# Reading a nanobody interface on 2-haloacid dehalogenase

Target, 2-haloacid dehalogenase from Saccharopolyspora: MSLDVSRLNVLLFDVLGTVVDERGSILAAARDALGEGGDALATAWLDRLNALITEADDYRPMDELNLEALRHAADTTGSSLDEPALTALAEQGLRPKPWPDAAPGVGALADRFTVVALSNTTTRSLAEITRRGGLRWALALSSEQIGAYKPDPAVYQRALELLRVEPDQALMVASHSWDLRAAAKHGMATAHITREGEDDDPADPDEFDLHANTIAELAAQLLQPTPEEE

Starting nanobody: EVQLVESGGGLVQPGGSLRLSCAASGFLIDMYWVSWVRQAPGKGLEWIGRINFNGNTKYNPSLQSLVTISRDNSKNTLYLQMNSLRAEDTATYYCARHNGRNRSVFDYWGQGTTVTVSS

The predicted pose of the binder on its target:
């Protein structure tokens, strides 16, 4: 089934890993805080955070889970950080840096599409990422506002309901195949952004509707005139 | 049309085992929370347990050692395995879908299947 770009109205952007370098930012922060052992700490921290998100039935805010995950990771790796240092590190981990192509790519798309962030981070973190990154989305939706984490079907369903769009009017943009697969179950179009190290279960070449190496490249693909527009 | 259809009920002796099925149509069973609920004759509804979209289960603590909920997504079917059955397990067994927006509420129910535990 070919994508009909003329139907698209809303672009839903995954943020962590797609727009911002979450893993690299966590790694750098852990190295700065601990030095040797920082890589092991960062790995354990991210693994535990993912487990807490995946295992929970009831929503808990990401800043709470993030600190809990870091505490557990520090204990299991034998890292010597006191509670103030852990708290400071957890806060720093909620402020990842954008990929260099993010602001120009989002900006180019914002002139033609309603660009909406759809992220598992907290509302405050998403607001800070938006402001510090100069990211020109029309709206930012966090899992905190919805009360569930991706890939819970409720997240995608609620986003479509709030935006009053049919699934074929929405494109999910992500670096993670799990996010795109979940969105596709709702009937949304899918665009994969390749970010090195971010996709643990990579797709077959034809699984998603669009593929790009940067958000700017995706923007170029979406902004080309369709044959019927000529 | 959303439908849930239970099957596999019948007469079983005390101490026996039984596996109930719930065939779903009109929705994907791994996109909702789905529960098993039972009603003994003359009694209220008793929640048995549920399975969520990612396959995690929770059970009524009083029944946890006696039951197992599972799912086959390729058949869009939910299962309830019951072991060491007692006369008090005689009931009509329902599968019920949790509402997608308010998971404390069921929005669709099956017709039920009757299990009778008698010597």
């Amino acid at each position: 089934m070919s994508l009909d770009v003329s139907r698209l109205n809303v672009l839903l952007f995954d943020v962590l890993g797609t727009v911002v370098d979450e893993r690299g930012s966590i790694l750098a922060a852990a190295r700065d805080a601990l030095g040797e052992g920082g890589d092991a700490l960062a790995t354990a921290w991210l693994d535990r955070l993912n487990a807490l998100i995946t295992e929970a039935d009831d929503y808990r805010p990401m800043d709470e889970l993030n600190l809990e995950a870091l505490r557990h990771a520090a204990d299991t790796t034998g890292s010597s950080l006191d509670e103030p240092a852990l708290t400071a590190l957890a806060e720093q981990g909620l402020r990842p840096k954008p990929w260099p192509d993010a602001a120009p790519g989002v900006g180019a798309l914002a002139d033609r599409f309603t660009v909406v962030a759809l992220s598992n981070t907290t509302t405050r973190s998403l607001a800070e990422i938006t402001r510090r990154g100069g990211l020109r989305w029309a709206l930012a939706l966090s899992s905190e506002q919805i009360g569930a984490y991706k890939p819970d079907p409720a997240v995608y369903q609620r986003a479509l309901e709030l935006l009053r769009v049919e699934p074929d009017q929405a494109l999910m943009v992500a670096s993670h195949s799990w996010d795109l697969r979940a969105a596709a179950k709702h009937g949304m179009a899918t665009a994969h952004i390749t970010r090195e190290g971010e996709d643990d279960d990579p797709a077959d070449p034809d699984e998603f509707d669009l593929h790009a190496n940067t958000i700017a490249e995706l923007a170029a693909q979406l902004l080309q005139p369709t044959p019927e527009e000529e | 049309e959303v439908q849930l259809v239970e099957s596999g009920g019948g007469l079983v002796q005390p101490g026996g085992s039984l596996r109930l099925s719930c065939a779903a149509s009109g929705f994907l069973i791994d996109m909702y929370w789905v529960s098993w609920v039972r009603q003994a004759p003359g009694k209220g509804l008793e929640w048995i347990g549920r399975i969520n979209f990612n396959g995690n289960t929770k059970y009524n603590p009083s029944l946890q050692s006696l039951v197992t909920i599972s799912r086959d997504n390729s058949k869009n079917t939910l299962y309830l395995q019951m072991n060491s059955l007692r006369a008090e397990d005689t009931a009509t067994y329902y599968c019920a879908r949790h509402n997608g927006r308010n998971r404390s509420v069921f929005d669709y129910w099956g017709q039920g299947t009757t299990v009778t535990v008698s010597s």

The site centered on the target's loop residues Pro151 and Asp152 and the helix that followed, bearing Pro153, Ala154, Gln157, Arg158 and Glu161. The target also contributed Lys185 and His186 from another helical stretch, and Asp57 from a separate loop. Residues are numbered sequentially along each chain, without an antibody numbering scheme.

Every structure here, and every gain, loss or tie, was computed rather than measured. Each mutant carried one swap in the nanobody and was compared with the best design so far, from which it was built.

## CDR3 and the target helix

R101L replaced the binder's Arg101, which formed a salt bridge with the target's Glu161 but also lay near its positively charged Arg158. The prediction was favorable, and the swap was carried forward. Leu101 packed against the target's Gln157, Arg158 and Glu161. Long polar side chains have hydrocarbon stems on which a leucine can rest, so the gain probably combined this packing with relief from charge repulsion.

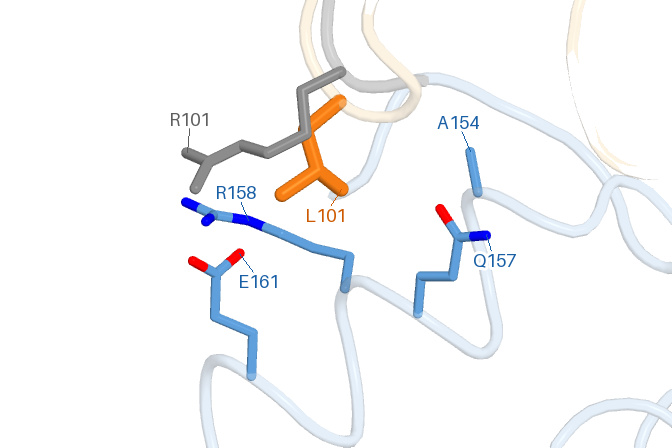
R101L beside the target's Ala154, Gln157, Arg158 and Glu161, with the old side chain in gray, the new one in orange and target residues in blue. In every panel, a dashed line is a polar contact in that particular model; the discussion ignores those that don't recur across predictions.

## CDR2 and CDR1 across the site

R50P changed the CDR2 arginine that paired with the target's Asp57. The mutant was a predicted regression from the best design so far and was set aside. Pro50 made no lasting contact, and the binder's Met31 lost its packing against the target's Lys185. Proline restricts the backbone and lacks an amide hydrogen, so it may have disturbed how the binding loops were presented.

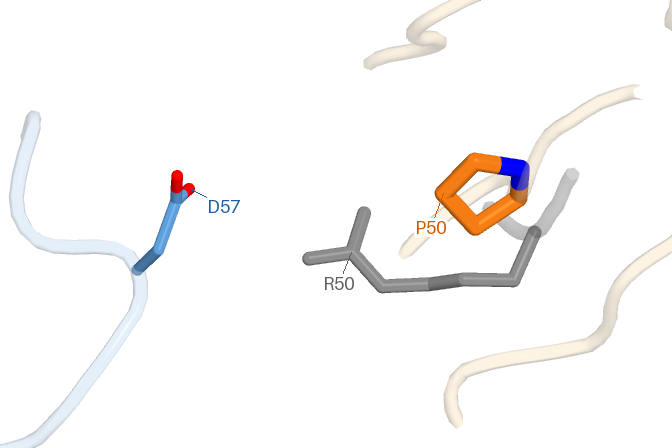
R50P shown with the target's Asp57.

M31L altered the CDR1 methionine that lay against the target's Pro153, Lys185 and His186. Modelled target engagement was reduced, so methionine stayed. Leu31 still touched Pro153 and His186 and made a backbone hydrogen bond to the target's Gln157, but it no longer reached Lys185. The shorter, branched side chain apparently covered this surface less well.

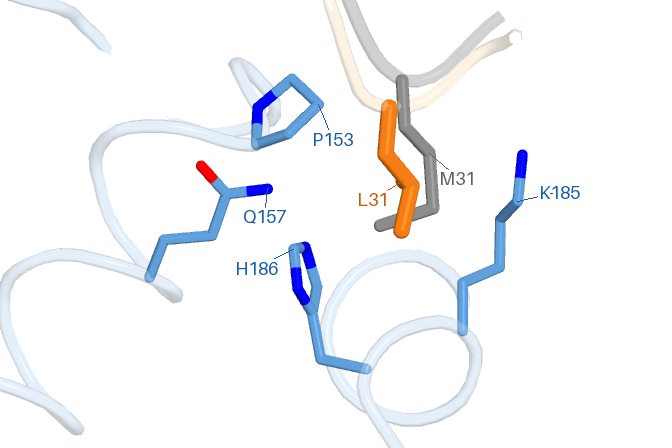
M31L among the target's Pro153, Gln157, Lys185 and His186.

R50H returned to the binder's Arg50 and its salt bridge with the target's Asp57. Swapping in histidine was expected to leave an about equally good binder, and the best design so far kept its arginine. His50 had no persistent contact with the target. The salt bridge therefore looked dispensable, which suggested that the earlier penalty came from proline itself.

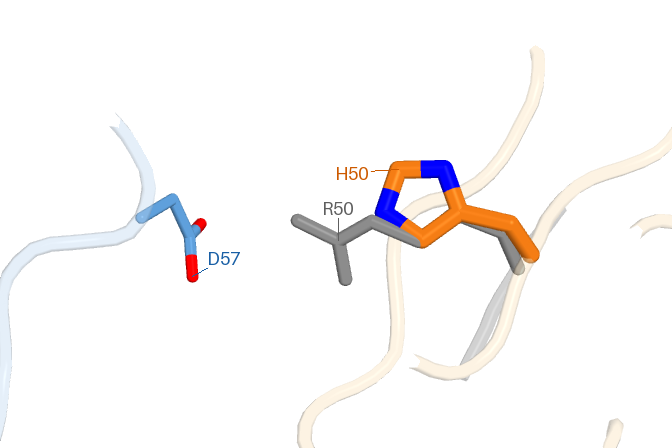
R50H shown with the target's Asp57.

M31I put isoleucine in place of the methionine resting on the target's Pro153, Lys185 and His186. When it was introduced, predicted binding was greatly weakened, and the swap was dropped. The nanobody could no longer be placed reliably on the target, so no new contacts could be read. Isoleucine branches closer to the backbone than leucine does, and one possibility was that this position needed a flexible, unbranched chain.

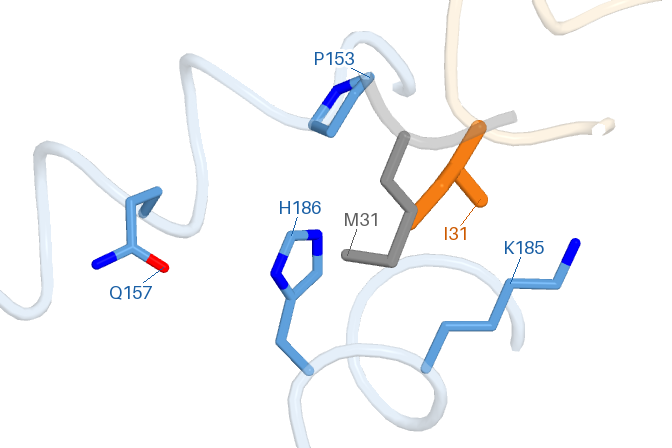
M31I with the target's Pro153, Gln157, Lys185 and His186.

Y32L changed the neighboring CDR1 tyrosine, which only grazed the target's Gln157. The computed call was that binding went down, and Tyr32 was retained. Leu32 found no regular partner on the target. So faint an original contact hardly explained the loss, although the ring might have supported the nanobody's own loops.

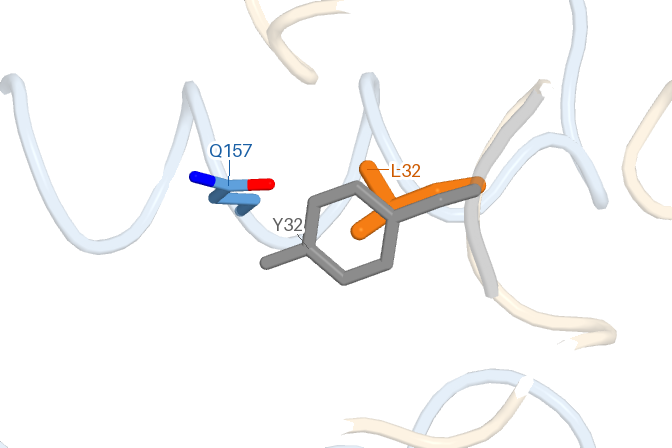
Y32L shown with the target's Gln157.

## Position 101 in CDR3

L101K placed a positive charge where the binder's leucine lay across the target's Gln157, Arg158 and Glu161. The prediction was unfavorable, and leucine stayed. Lys101 formed a salt bridge with Glu161, and the binder's Asn56 gained a hydrogen bond to the backbone of the target's Thr54. These polar contacts apparently did not repay the loss of leucine's broader packing.

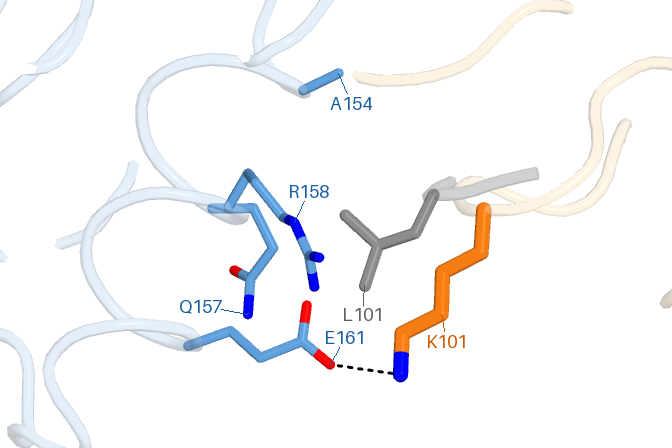
L101K beside the target's Ala154, Gln157, Arg158 and Glu161.

L101A trimmed the same leucine, with the same helix contacts, to a methyl group. This mutant was computed as a step back from the best design so far and was not kept. Ala101 held no stable contact with the target. Being uncharged thus seemed insufficient here without the length to reach the helix.

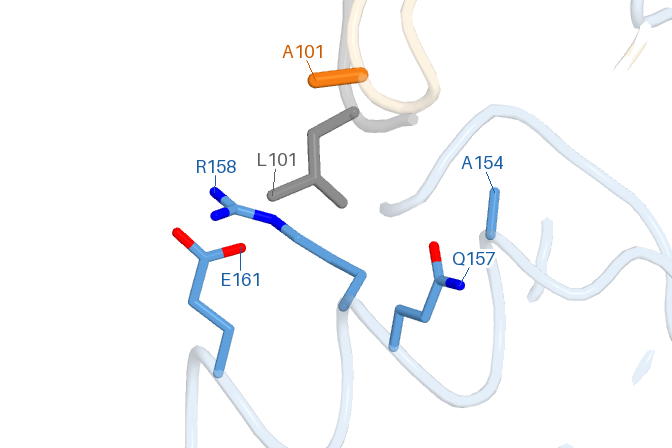
L101A with the target's Ala154, Gln157, Arg158 and Glu161.

## CDR2 and CDR3 from the target loop to the helix

F53W enlarged the CDR2 phenylalanine that sat against the target's Asp152 and Pro153. Predicted target engagement improved, and the best design so far became R101L+F53W. Trp53 kept those contacts, extended to the target's Pro151 and hydrogen-bonded to Asp152. Tryptophan likely suited this spot because its broad face could cover proline rings while its ring NH offered a donor that phenylalanine lacked.

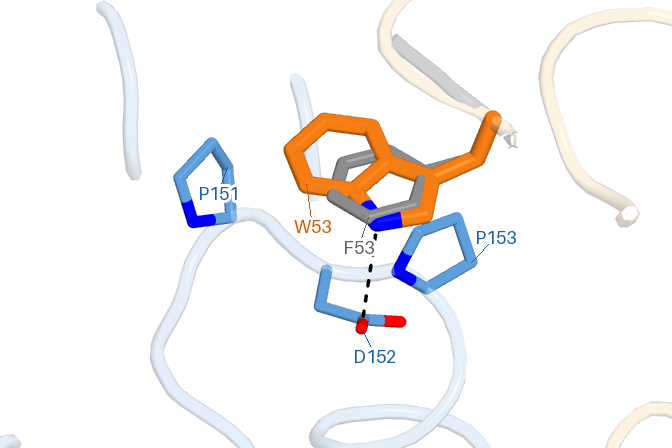
F53W beside the target's Pro151, Asp152 and Pro153.

L101K was then made with Trp53 present, where the binder's Leu101 touched the target's Gln157 and Arg158. Swapping in lysine was predicted to leave a weaker binder, so Leu101 remained. Lys101 rested against the target's Glu161 instead, this time without a salt bridge. In both backgrounds lysine gave up the packing on Gln157 and Arg158, a plausible common cause.

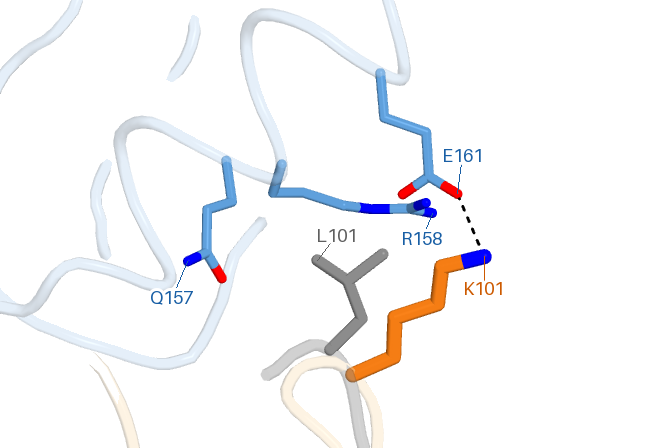
L101K with the target's Gln157, Arg158 and Glu161.

R103Y replaced the CDR3 arginine that formed a salt bridge with the target's Asp152. With tyrosine introduced, modelled binding was much weaker, and the mutant was set aside. Tyr103 still hydrogen-bonded to Asp152, but a neutral hydroxyl was seemingly a poor substitute for a positive charge facing a carboxylate.

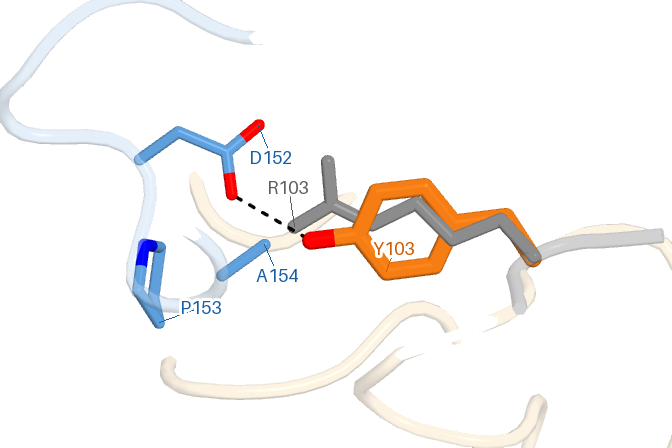
R103Y beside the target's Asp152, Pro153 and Ala154.

R103V exchanged that same partner of the target's Asp152 for a small hydrophobic residue. The call was that predicted binding fell, and arginine stayed. Val103 made no sustained contact, probably because it had neither the reach nor the charge. The contacts did not explain why it cost less than tyrosine.

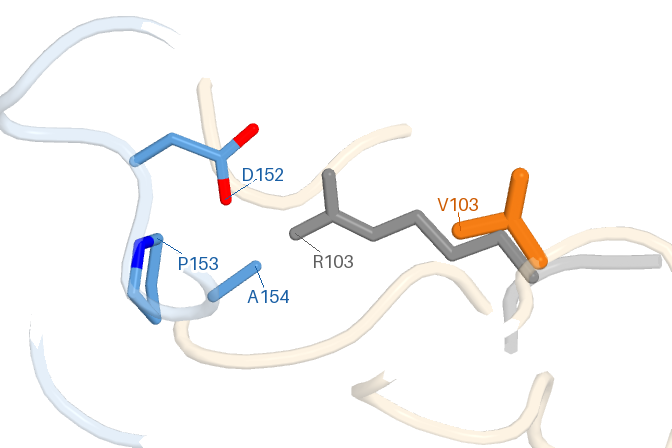
R103V with the target's Asp152, Pro153 and Ala154.

## Around the start of the target helix

G100L added a side chain to the CDR3 glycine that only brushed the target's Ala154 and Gln157. The computed effect was favorable, making R101L+F53W+G100L the best design so far. Leu100 packed against the target's Pro153, Ala154 and Gln157. It presumably filled space that glycine had left open and buried the nonpolar surface at the start of the helix.

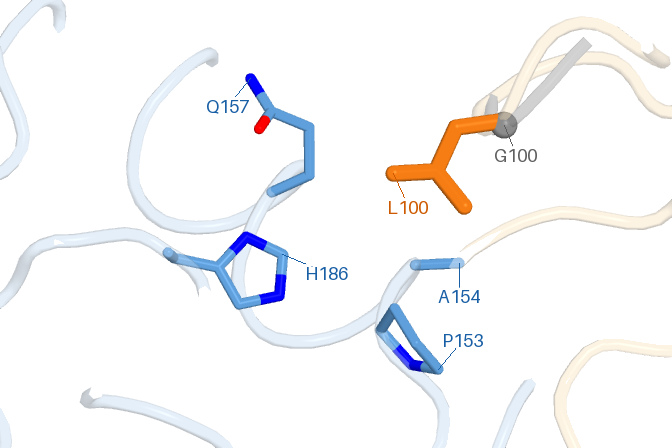
G100L among the target's Pro153, Ala154, Gln157 and His186.

R103H put histidine in place of the binder's arginine opposite the target's Asp152. The result was a large predicted regression, and it was not carried forward. His103 kept no dependable contact, while the binder's Leu101, which had also been touching the target's Glu161, lost that contact and picked up the target's Ala154. Histidine is shorter than arginine and mostly uncharged at neutral pH, so it probably could not sustain the ion pair.

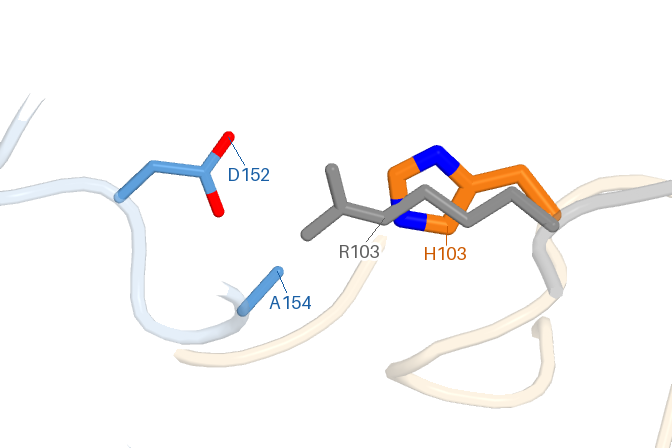
R103H shown with the target's Asp152 and Ala154.

L100F set an aromatic ring where the binder's leucine met the target's Pro153, Ala154 and Gln157. Computed target engagement was sharply reduced, and Leu100 was retained. Phe100 touched the same residues, but the binder's Leu101 lost its packing on the target's Gln157 and Glu161. The binder's Arg50 regained a salt bridge to the target's Asp57 that had lapsed by this stage. The bulkier ring may have pushed its CDR3 neighbor away from the helix, so its own contacts told only part of the story.

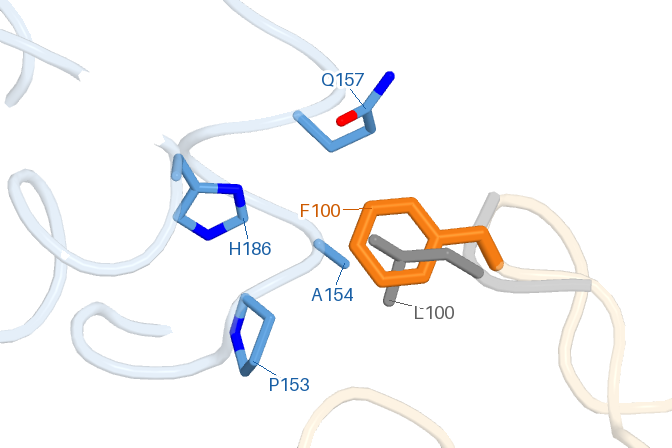
L100F among the target's Pro153, Ala154, Gln157 and His186.

R103V was repeated with Leu100 in place, again replacing the arginine paired with the target's Asp152. Swapping in valine was expected to leave a far weaker binder, and Arg103 stayed. Val103 did not engage the target consistently. The binder's Leu101 traded the target's Glu161 for Ala154, as it had with His103, and the binder's Arg50 paired with the target's Asp57. The recurring shift suggested that Arg103 also helped position the rest of CDR3.

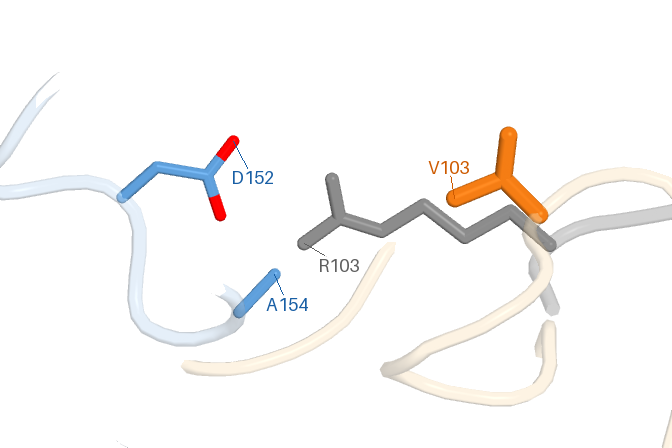
R103V shown with the target's Asp152 and Ala154.

W53R replaced the CDR2 tryptophan that covered the target's Pro151, Asp152 and Pro153 and hydrogen-bonded to Asp152. When arginine was introduced, predicted binding was greatly weakened, and tryptophan was kept. The modelled complex was too uncertain for contacts to be assigned. Since phenylalanine and tryptophan had both packed here, an aromatic face probably mattered more than another positive charge near the aspartate.

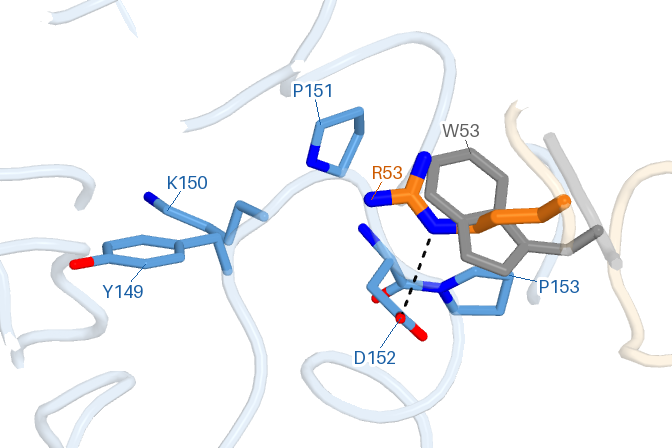
W53R with the target's Tyr149, Lys150, Pro151, Asp152 and Pro153.

## The interface as a whole

The best design overall was R101L+F53W+G100L. It ranked far above the starting nanobody in the predictions, and its interface was modelled with confidence.

Its sequence: EVQLVESGGGLVQPGGSLRLSCAASGFLIDMYWVSWVRQAPGKGLEWIGRINWNGNTKYNPSLQSLVTISRDNSKNTLYLQMNSLRAEDTATYYCARHNLLNRSVFDYWGQGTTVTVSS

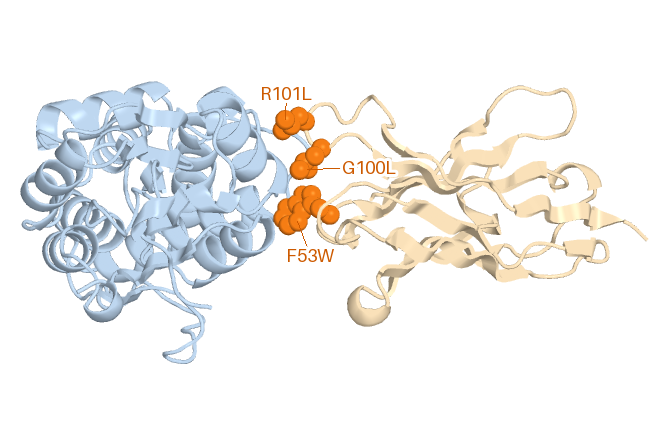
The whole final complex, with the target in pale blue, the binder in pale orange and the side chains changed by R101L+F53W+G100L as orange spheres.

The predictions favored well-fitted nonpolar packing around the target's Pro153 and along its helix, together with specific polar partners for its Asp152. On the binder, that meant tryptophan at 53 for an aromatic face and a hydrogen bond, arginine at 103 for the salt bridge, and medium-sized aliphatic leucines at 100 and 101. In CDR1 they favored flexible Met31 and the retention of Tyr32. The binder's Asp30 paired with the target's Lys185 in both the starting and final designs, but it was never varied.

The predictions argued against leucine or isoleucine at binder position 31, proline at 50 and arginine at 53. They also disfavored too little or too much bulk at 100, a very small or positively charged residue at 101, and every replacement tried for Arg103. Salt bridges had to be judged individually: the one to the target's Asp57 appeared expendable, the one to its Glu161 was better exchanged for packing, and the one to its Asp152 was worth preserving.